# Filling a Helical Groove: VH and VL Against the Ribonuclease VapC

A mixed surface poses a mixed problem. The target is Ribonuclease VapC from Pseudomonadota, the toxin half of a toxin–antitoxin pair. The site is largely helical: tryptophan, leucine, valine and alanine side chains offer a greasy surface, while lysine, asparagine, histidine and aspartate around them ask for polar partners. A binder has to satisfy both without burying a charge in the wrong place.

Structures and outcomes alike are computed here, not measured, so whether any of these designs really binds is unknown.

Target, VapC: MILVDTSIWIDHLRGSDEHLCGLLTDGKVLMHPHVLGEIALGSLKNRAAVLGAMSDLPQTVVATDDEVLRFIDTHALFGLGIGYTDAHLLAAAMLVPGTRVWTRDRRLNAASLRLALAYGLAH

Starting design, VH and VL: VH: QVQLVQSGAEVKKPGASVKVSCKASGYTDTDYDINWVRQAPGQGLEWIGWILPKYLLFKYNEKFKGRVTMTRDTSISTAYMELSRLRSDDTAVYYCATYGDDDGISEHYWGQGTLVTVSS VL: DIQMTQSPSSLSASVGDRVTITCKASQNINSGLAWFQQKPGKAPKALIYSASSLQSGVPSRFSGSGSGTDFTLTISSLQPEDFATYYCQQFNTVPHTFGQGTKLEIK

In silico complex, binder last:
Amino acid sequence: MILVDTSIWIDHLRGSDEHLCGLLTDGKVLMHPHVLGEIALGSLKNRAAVLGAMSDLPQTVVATDDEVLRFIDTHALFGLGIGYTDAHLLAAAMLVPGTRVWTRDRRLNAASLRLALAYGLAH
Amino acid sequence: QVQLVQSGAEVKKPGASVKVSCKASGYTDTDYDINWVRQAPGQGLEWIGWILPKYLLFKYNEKFKGRVTMTRDTSISTAYMELSRLRSDDTAVYYCATYGDDDGISEHYWGQGTLVTVSS
Amino acid sequence: DIQMTQSPSSLSASVGDRVTITCKASQNINSGLAWFQQKPGKAPKALIYSASSLQSGVPSRFSGSGSGTDFTLTISSLQPEDFATYYCQQFNTVPHTFGQGTKLEIK
């Protein structure tokens, strides 16, 4: 399963991403509730339909705040310029075997690679 | 100006699948939702689900999960609804409809309907 | 699921009459409601969206009101072409459920 971060979703909602459509067709997209929350804070066209559909995607387990804080310390994720939602994504992917993180954010992708959690998409 | 044109009537046997098409025209923006609704003979209307063709995002009524698949071909502005493992109580007119692009606060448009008959 | 209950199930009225149809939701749906007209053998036609907004091309004799759980469709002066079945549908909560319909017959 592929955890798709907020940056990919925003780009997809602005101008359809063909690779994400392929993953959606194959049933490989996993949603994180914090990513859904970040998307919900944006100005969305067709808001109810978009959020309703995203809520129907398979949802990952959410690590507790204490688990994420320990995860940050254990893997030295501090000082890398990633946000708390990014740390939640990495923690969720670590908790669910076979799960990888797909992002276009350079910093989150570097952290994902270091943890062997990056989804291997060219660019 | 918005127009939804559906595929023709179909007759199927129990256990088969049916795929109904809905071609949208007259939209200036491809960010519309296509809803699927059915009406059994002499019965009321039942919402099946929606698809957002531009994003390939969809939501199904729980009643139909596992039997319904919504797809699209954006190159010809067409949405599809496929219903599998058909039963006689799936006999209905199937409609596509748009409810606008923002939480049903826009105008609504309907296709002409597609009769699907499931008989042995 | 939100249950939508229409009243009456059927009614007869004369041309020129004021007709009122109600729709009651089993829980608060704010203004997330639309009204549709359906003639025999035809697709539903939208009349009202967002509880009170008139669909383009729909005559001004049609009006919608209400919010929360209680909604009303009014036809101020019934015309011969208004013979149809009328449905409400809620858009607040998935599944987007319909009322059972109200059949309007001309005397």
């Amino acid at each position: 399963m592929i955890l798709v971060d907020t940056s990919i979703w925003i780009d997809h909602l602005r101008g359809s991403d063909e690779h994400l459509c392929g993953l959606l067709t194959d049933g490989k997209v996993l949603m994180h509730p914090h990513v859904l929350g970040e998307i919900a804070l944006g100005s969305l066209k067709n808001r109810a339909a978009v959020l309703g559909a995203m809520s129907d995607l398979p949802q990952t387990v959410v690590a507790t705040d204490d688990e994420v804080l320990r995860f940050i310390d254990t893997h030295a994720l501090f000082g890398l310029g990633i946000g708390y939602t990014d740390a939640h994504l990495l923690a969720a992917a670590m908790l669910v075997p076979g799960t990888r993180v797909w992002t276009r954010d350079r910093r989150l992708n570097a952290a994902s690679l270091r943890l062997a959690l990056a989804y291997g998409l060219a660019h | 100006q918005v127009q939804l044109v559906q595929s023709g009537a179909e007759v199927k046997k129990p256990g088969a699948s049916v795929k109904v098409s809905c071609k949208a025209s007259g939209y200036t923006d491809t960010d519309y939702d296509i809803n699927w609704v059915r009406q059994a003979p002499g019965q009321g209307l039942e919402w099946i689900g929606w698809i957002l063709p531009k994003y390939l995002l969809f939501k199904y009524n729980e009643k139909f999960k596992g039997r319904v698949t919504m797809t699209r071909d954006t190159s010809i502005s067409t949405a599809y609804m496929e219903l599998s493992r058909l039963r006689s109580d799936d006999t209905a007119v199937y409609y596509c409809a748009t409810y606008g692009d923002d939480d049903g606060i826009s105008e609504h448009y309907w296709g002409q309907g597609t009769l699907v008959t499931v008989s042995s | 699921d939100i249950q939508m209950t229409q009243s009456p199930s059927s009614l007869s009225a004369s041309v020129g009459d004021r007709v009122t149809i109600t729709c009651k939701a089993s829980q608060n749906i704010n203004s997330g409601l639309a009204w549709f007209q359906q003639k025999p053998g035809k697709a539903p036609k939208a009349l009202i969206y967002s509880a009170s907004s008139l669909q383009s091309g729909v005559p001004s004799r049609f009006s919608g009101s209400g919010s929360g759980t209680d909604f009303t469709l009014t036809i101020s002066s019934l015309q011969p072409e208004d013979f149809a079945t009328y449905y409400c549908q809620q858009f607040n909560t998935v599944p987007h459920t319909f009322g059972q319909g109200t059949k309007l017959e001309i005397k």

Residues are numbered sequentially along each chain. In the starting model VH does all the work, chiefly through CDR-H2. Each mutant is compared with the template, meaning the best design so far.

## 1. Methionine in place of Tyr55 and phenylalanine in place of Leu57 (VH)

When these two CDR-H2 substitutions enter the binder together, predicted affinity for the target falls sharply. In the template, VH Tyr55 packs on the target's His12, Leu13 and Val50 and hydrogen-bonds to the backbone of Leu13, while VH Leu57 sits against the target's Trp9, Leu24 and Met54. The model cannot place either new side chain with confidence, and the pair leaves the blame undivided. The template stays as it was.

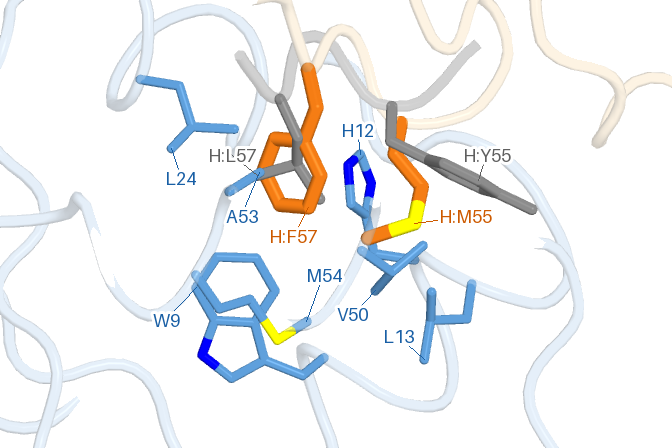
Methionine in place of VH Tyr55 and phenylalanine in place of VH Leu57, near the target's Trp9, His12, Leu13 and Leu24; the old side chains are gray, the new ones orange and the target's residues blue. Throughout, dashed lines are the polar contacts of just the one model drawn; only those that persist from model to model count as bonds in the text.

## 2. Serine in place of Lys59 (VH)

Relative to the template, this CDR-H2 substitution makes the mutant a roughly equivalent binder, by prediction. VH Lys59 forms a salt bridge with the target's Asp56; Ser59 gives up the charge but hydrogen-bonds to the same aspartate. A small polar group probably serves well enough here. The template is kept.

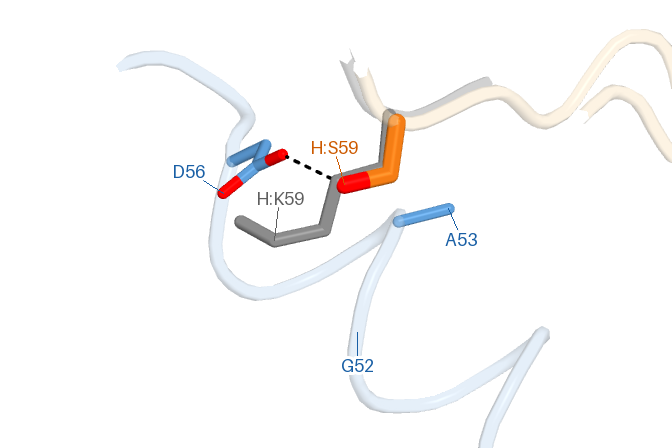
Serine in place of VH Lys59, with the target's Gly52, Ala53 and Asp56.

## 3. Alanine in place of Leu56 (VH)

Due to this CDR-H2 substitution, the interaction is predicted to be reinforced. VH Leu56 packs on the target's Cys21, and the much smaller Ala56 still does. VH Arg72, a framework residue, now reaches Cys21 too, perhaps because the smaller side chain leaves it room. The mutant becomes the new template.

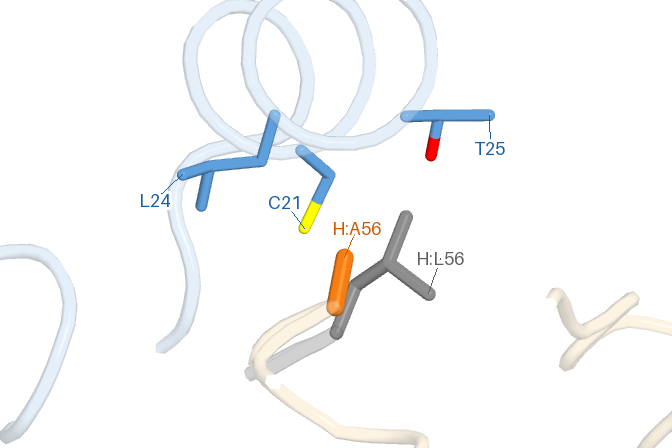
Alanine in place of VH Leu56, with the target's Cys21, Leu24 and Thr25.

## 4. Valine in place of Leu57 (VH)

The modelled complex suggests that this substitution, versus the template, greatly loosens binding to the target. VH Leu57 lies among the target's Trp9, Leu24, Ala53 and Met54, an almost wholly nonpolar setting. Valine is nonpolar too but shorter, and may fill the space poorly; the model finds no position for it that can be trusted. The template carries on unchanged.

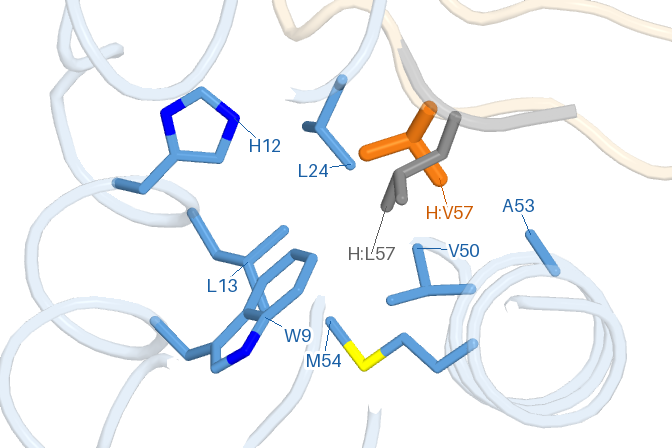
Valine in place of VH Leu57, with the target's Trp9, Leu24, Ala53 and Met54.

## 5. Phenylalanine in place of Tyr55 (VH)

In this mutant, the binder's predicted hold on the target is about unchanged. Phenylalanine lacks tyrosine's hydroxyl, so the side chain's hydrogen bond to the backbone of the target's Leu13 disappears. The aromatic ring still packs on the target's His12 and Leu13, and the VH backbone at 55 still hydrogen-bonds to His12. Those retained contacts may be what matters. The mutant is not carried forward.

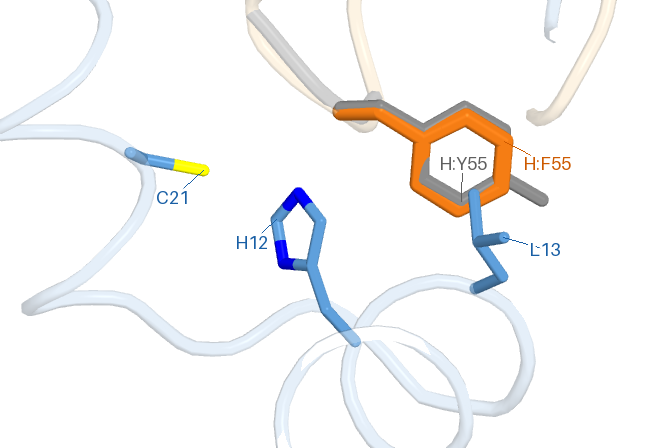
Phenylalanine in place of VH Tyr55, with the target's His12, Leu13 and Cys21.

## 6. Isoleucine in place of Asp33 (VH) and aspartate in place of Phe91 (VL)

The mutant with both substitutions behaves, by prediction, as an improved binder. In CDR-H1, VH Asp33 only grazes the target's Asn46, whereas Ile33 packs on it. VH Asp31 also gains a hydrogen bond to Asn46, and VH Leu52 now packs there. In CDR-L3, VL residue 91 has no steady target contact before or after. The contacts point towards Ile33, but the two changes were never separated. Both pass into the new template.

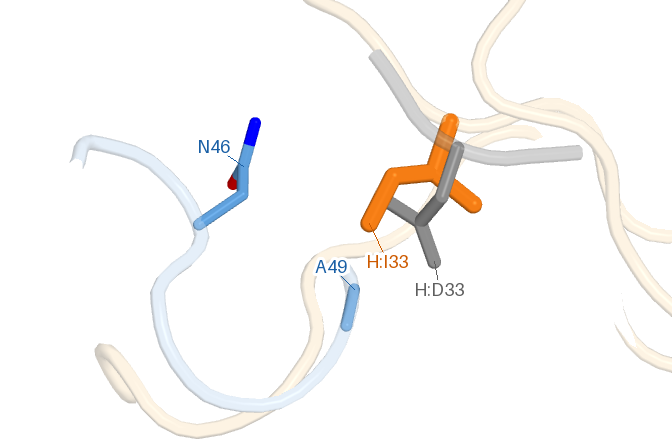
Isoleucine in place of VH Asp33, with the target's Asn46 and Ala49.

## 7. Leucine in place of Tyr55 (VH)

When leucine enters the binder at this position, predicted affinity for the target holds about level. Leu55 has neither ring nor hydroxyl, yet it packs on the target's His12, Leu13 and Ser16, and the backbone hydrogen bond to His12 remains. VH Leu52 loses its packing on the target's Ala49 and Val50. Nonpolar bulk appears to be enough at 55. The template stands.

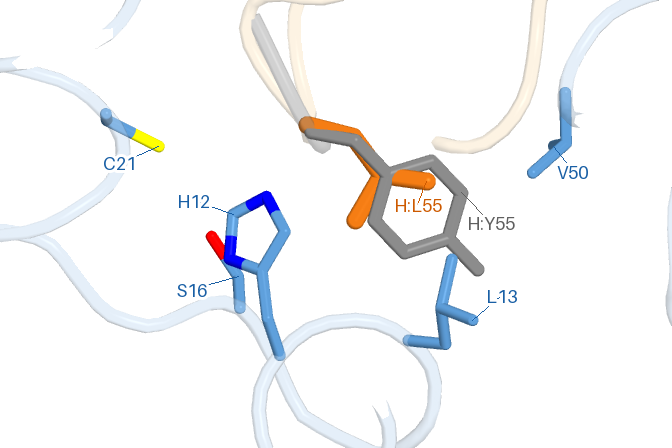
Leucine in place of VH Tyr55, with the target's His12, Leu13, Ser16 and Val50.

## 8. Tyrosine in place of Leu52 (VH)

Relative to the template, this CDR-H2 substitution makes the mutant a binder of about equal predicted strength. VH Leu52 packs on the target's Asn46, Ala49 and Val50. Tyr52 keeps Asn46 and Val50 and adds a hydrogen bond to Asn46, but the salt bridge from VH Asp29 to the target's Lys45 goes, as does the hydrogen bond from VH Asp31 to Asn46. Gains and losses may roughly cancel. The mutant is set aside.

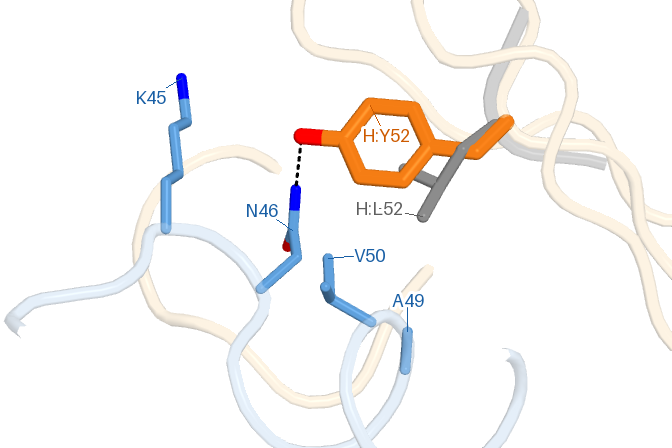
Tyrosine in place of VH Leu52, with the target's Lys45, Asn46, Ala49 and Val50.

## 9. Phenylalanine in place of Tyr55 (VH), on the current template

Due to this substitution, now made beside Ile33, the interaction is predicted to be essentially undisturbed. As before, the hydrogen bond to the backbone of the target's Leu13 is lost, while packing on His12 and Leu13 persists. Two contacts with the target's Asn46, from VH Asp31 and Leu52, also vanish. The tyrosine hydroxyl again looks dispensable. Tyr55 remains in the template.

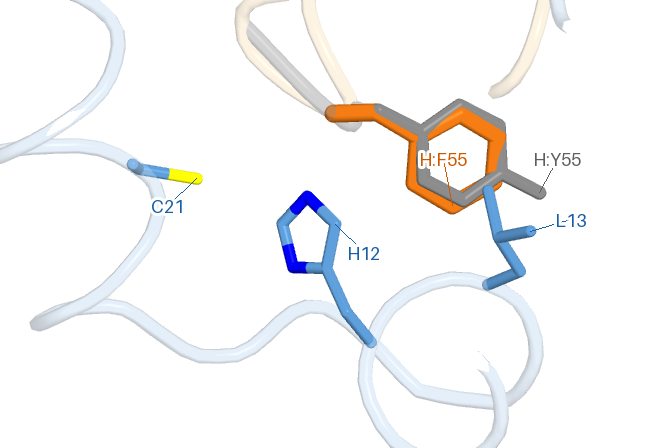
Phenylalanine in place of VH Tyr55 on the later template, with the target's His12, Leu13 and Cys21.

## 10. Glutamate in place of Asp101 (VH) and alanine in place of Val94 (VL)

The modelled complex suggests that these substitutions together, versus the template, leave binding to the target about the same. In CDR-H3, VH Asp101 merely comes near the target's Ala48 and Ala49, and Glu101 makes no steady contact. VL residue 94, in CDR-L3, touches nothing steadily in either version. With so little at stake at either position, a level result is unsurprising. The template is retained.

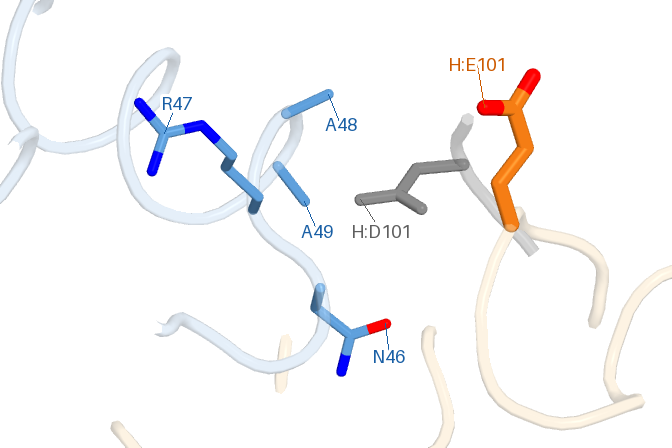
Glutamate in place of VH Asp101, with the target's Asn46, Arg47, Ala48 and Ala49.

## 11. Isoleucine in place of Leu52 (VH)

In this mutant, the binder's hold on the target is predicted to be about unchanged. Ile52 only brushes the target's Ala49 and Val50 and no longer packs on Asn46; the hydrogen bond from VH Asp31 to Asn46 is lost as well. VH Lys54 gains packing on the target's Ser16. The contacts alone do not explain why so much loosening costs so little. The template does not change.

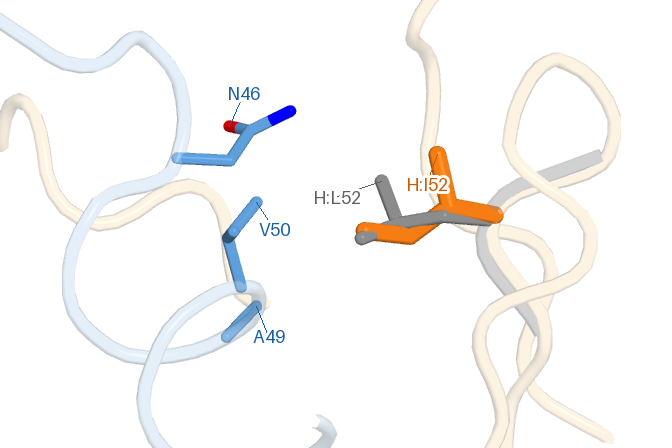
Isoleucine in place of VH Leu52, with the target's Asn46, Ala49 and Val50.

## 12. Leucine in place of Ile33 (VH)

This mutant behaves, by prediction, as a binder equivalent to the template. VH Ile33 packs on the target's Asn46, while Leu33 makes only slight contact with Ala49. Several neighbouring contacts with Asn46 and Ala49 go too, and nothing in the model shows what compensates. Ile33 stays in the template.

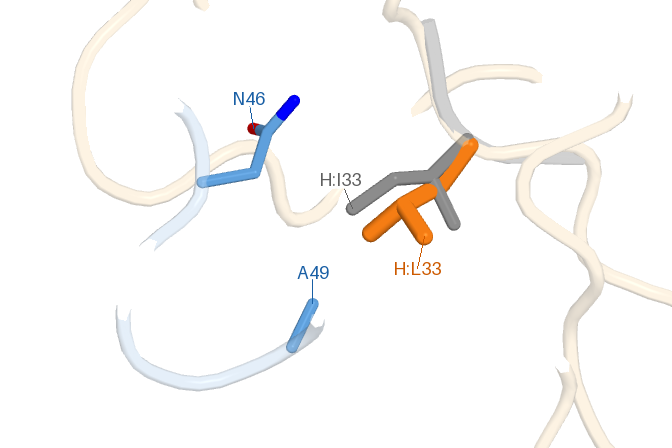
Leucine in place of VH Ile33, with the target's Asn46 and Ala49.

## 13. Arginine in place of Leu57 (VH)

When arginine enters the binder here, predicted affinity for the target falls steeply. VH Leu57 packs on the target's Trp9, Leu24, Val50 and Ala53. Arginine brings a positive charge into these nonpolar surroundings, a likely penalty, and its modelled position is too uncertain to read. The template keeps its leucine.

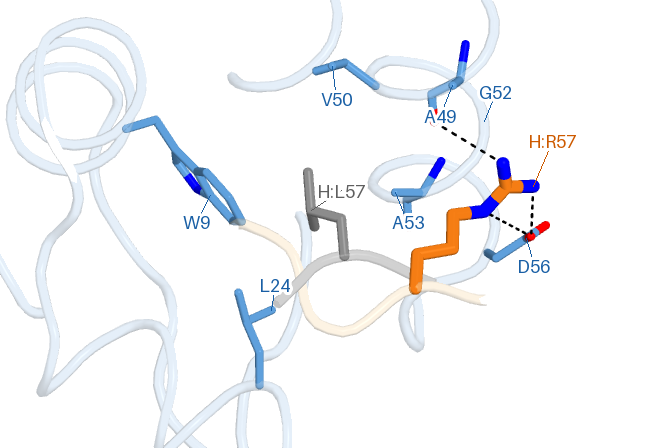
Arginine in place of VH Leu57, with the target's Trp9, Leu24, Val50 and Ala53.

## 14. Alanine in place of Asp101 (VH)

Relative to the template, this substitution makes the mutant an approximately equivalent binder, by prediction. VH Asp101 lies loosely by the target's Ala48 and Ala49, and Ala101 still skims Ala49. Removing the charge probably matters little because it has no partner here. The mutant is not adopted.

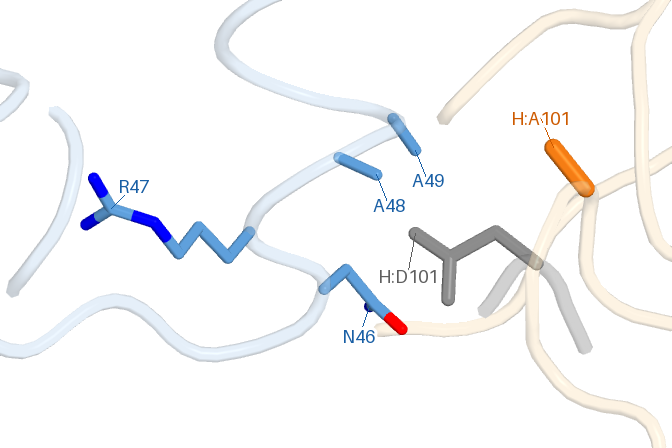
Alanine in place of VH Asp101, with the target's Asn46, Arg47, Ala48 and Ala49.

## 15. Isoleucine in place of Asp101 (VH)

Due to this substitution, the interaction is predicted to be neither clearly reinforced nor undermined. Ile101 shifts the light contact to the target's Asn46, and VH Leu52 stops packing on that residue. Greater nonpolar bulk seems to find no useful surface here. The template is again retained.

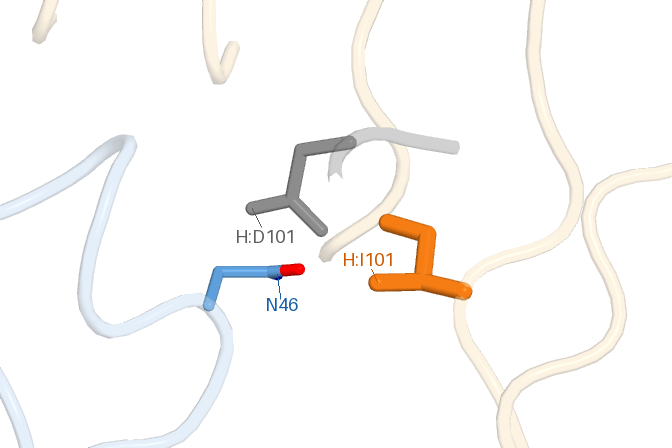
Isoleucine in place of VH Asp101, with the target's Asn46 and the old binder laid onto the new pose.

## The best design

The best design is the mutant from the sixth trial, with Ile33 and Ala56 in VH and Asp91 in VL. It is predicted to bind far better than the starting design, though its modelled interface earns only moderate confidence.

Final design, VH and VL: VH: QVQLVQSGAEVKKPGASVKVSCKASGYTDTDYIINWVRQAPGQGLEWIGWILPKYALFKYNEKFKGRVTMTRDTSISTAYMELSRLRSDDTAVYYCATYGDDDGISEHYWGQGTLVTVSS VL: DIQMTQSPSSLSASVGDRVTITCKASQNINSGLAWFQQKPGKAPKALIYSASSLQSGVPSRFSGSGSGTDFTLTISSLQPEDFATYYCQQDNTVPHTFGQGTKLEIK

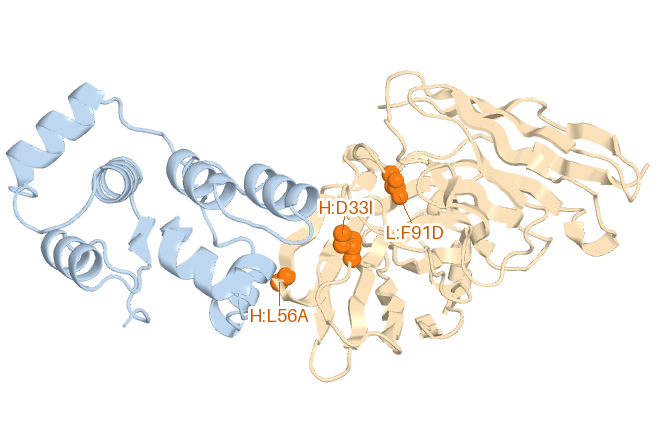
The whole final complex, with the target pale blue, the binder pale orange and the side chains that differ from the start as orange spheres.

## What this target wants from a binder

The predictions favor a binder that anchors itself through CDR-H2. VH position 57 is the most demanding: it wants leucine against the target's Trp9 and Leu24. Valine and arginine each cost dearly, and phenylalanine failed in company with Met55, so its own effect is unknown. Position 55 wants nonpolar bulk beside the target's His12 and Leu13; tyrosine, phenylalanine and leucine all serve, while methionine is untested alone.

Position 56 favors a small side chain near the target's Cys21, on the evidence of alanine over leucine. Position 59 accepts lysine or serine opposite Asp56. Position 52 tolerates leucine, isoleucine or tyrosine.

In CDR-H1, isoleucine or leucine suits position 33 near the target's Asn46, although the gain over aspartate came together with the VL change. Position 101 in CDR-H3 is permissive, and so a poor place to look for gains. Above all, the predictions advise against disturbing Leu57, whether by trimming it or by giving it a charge.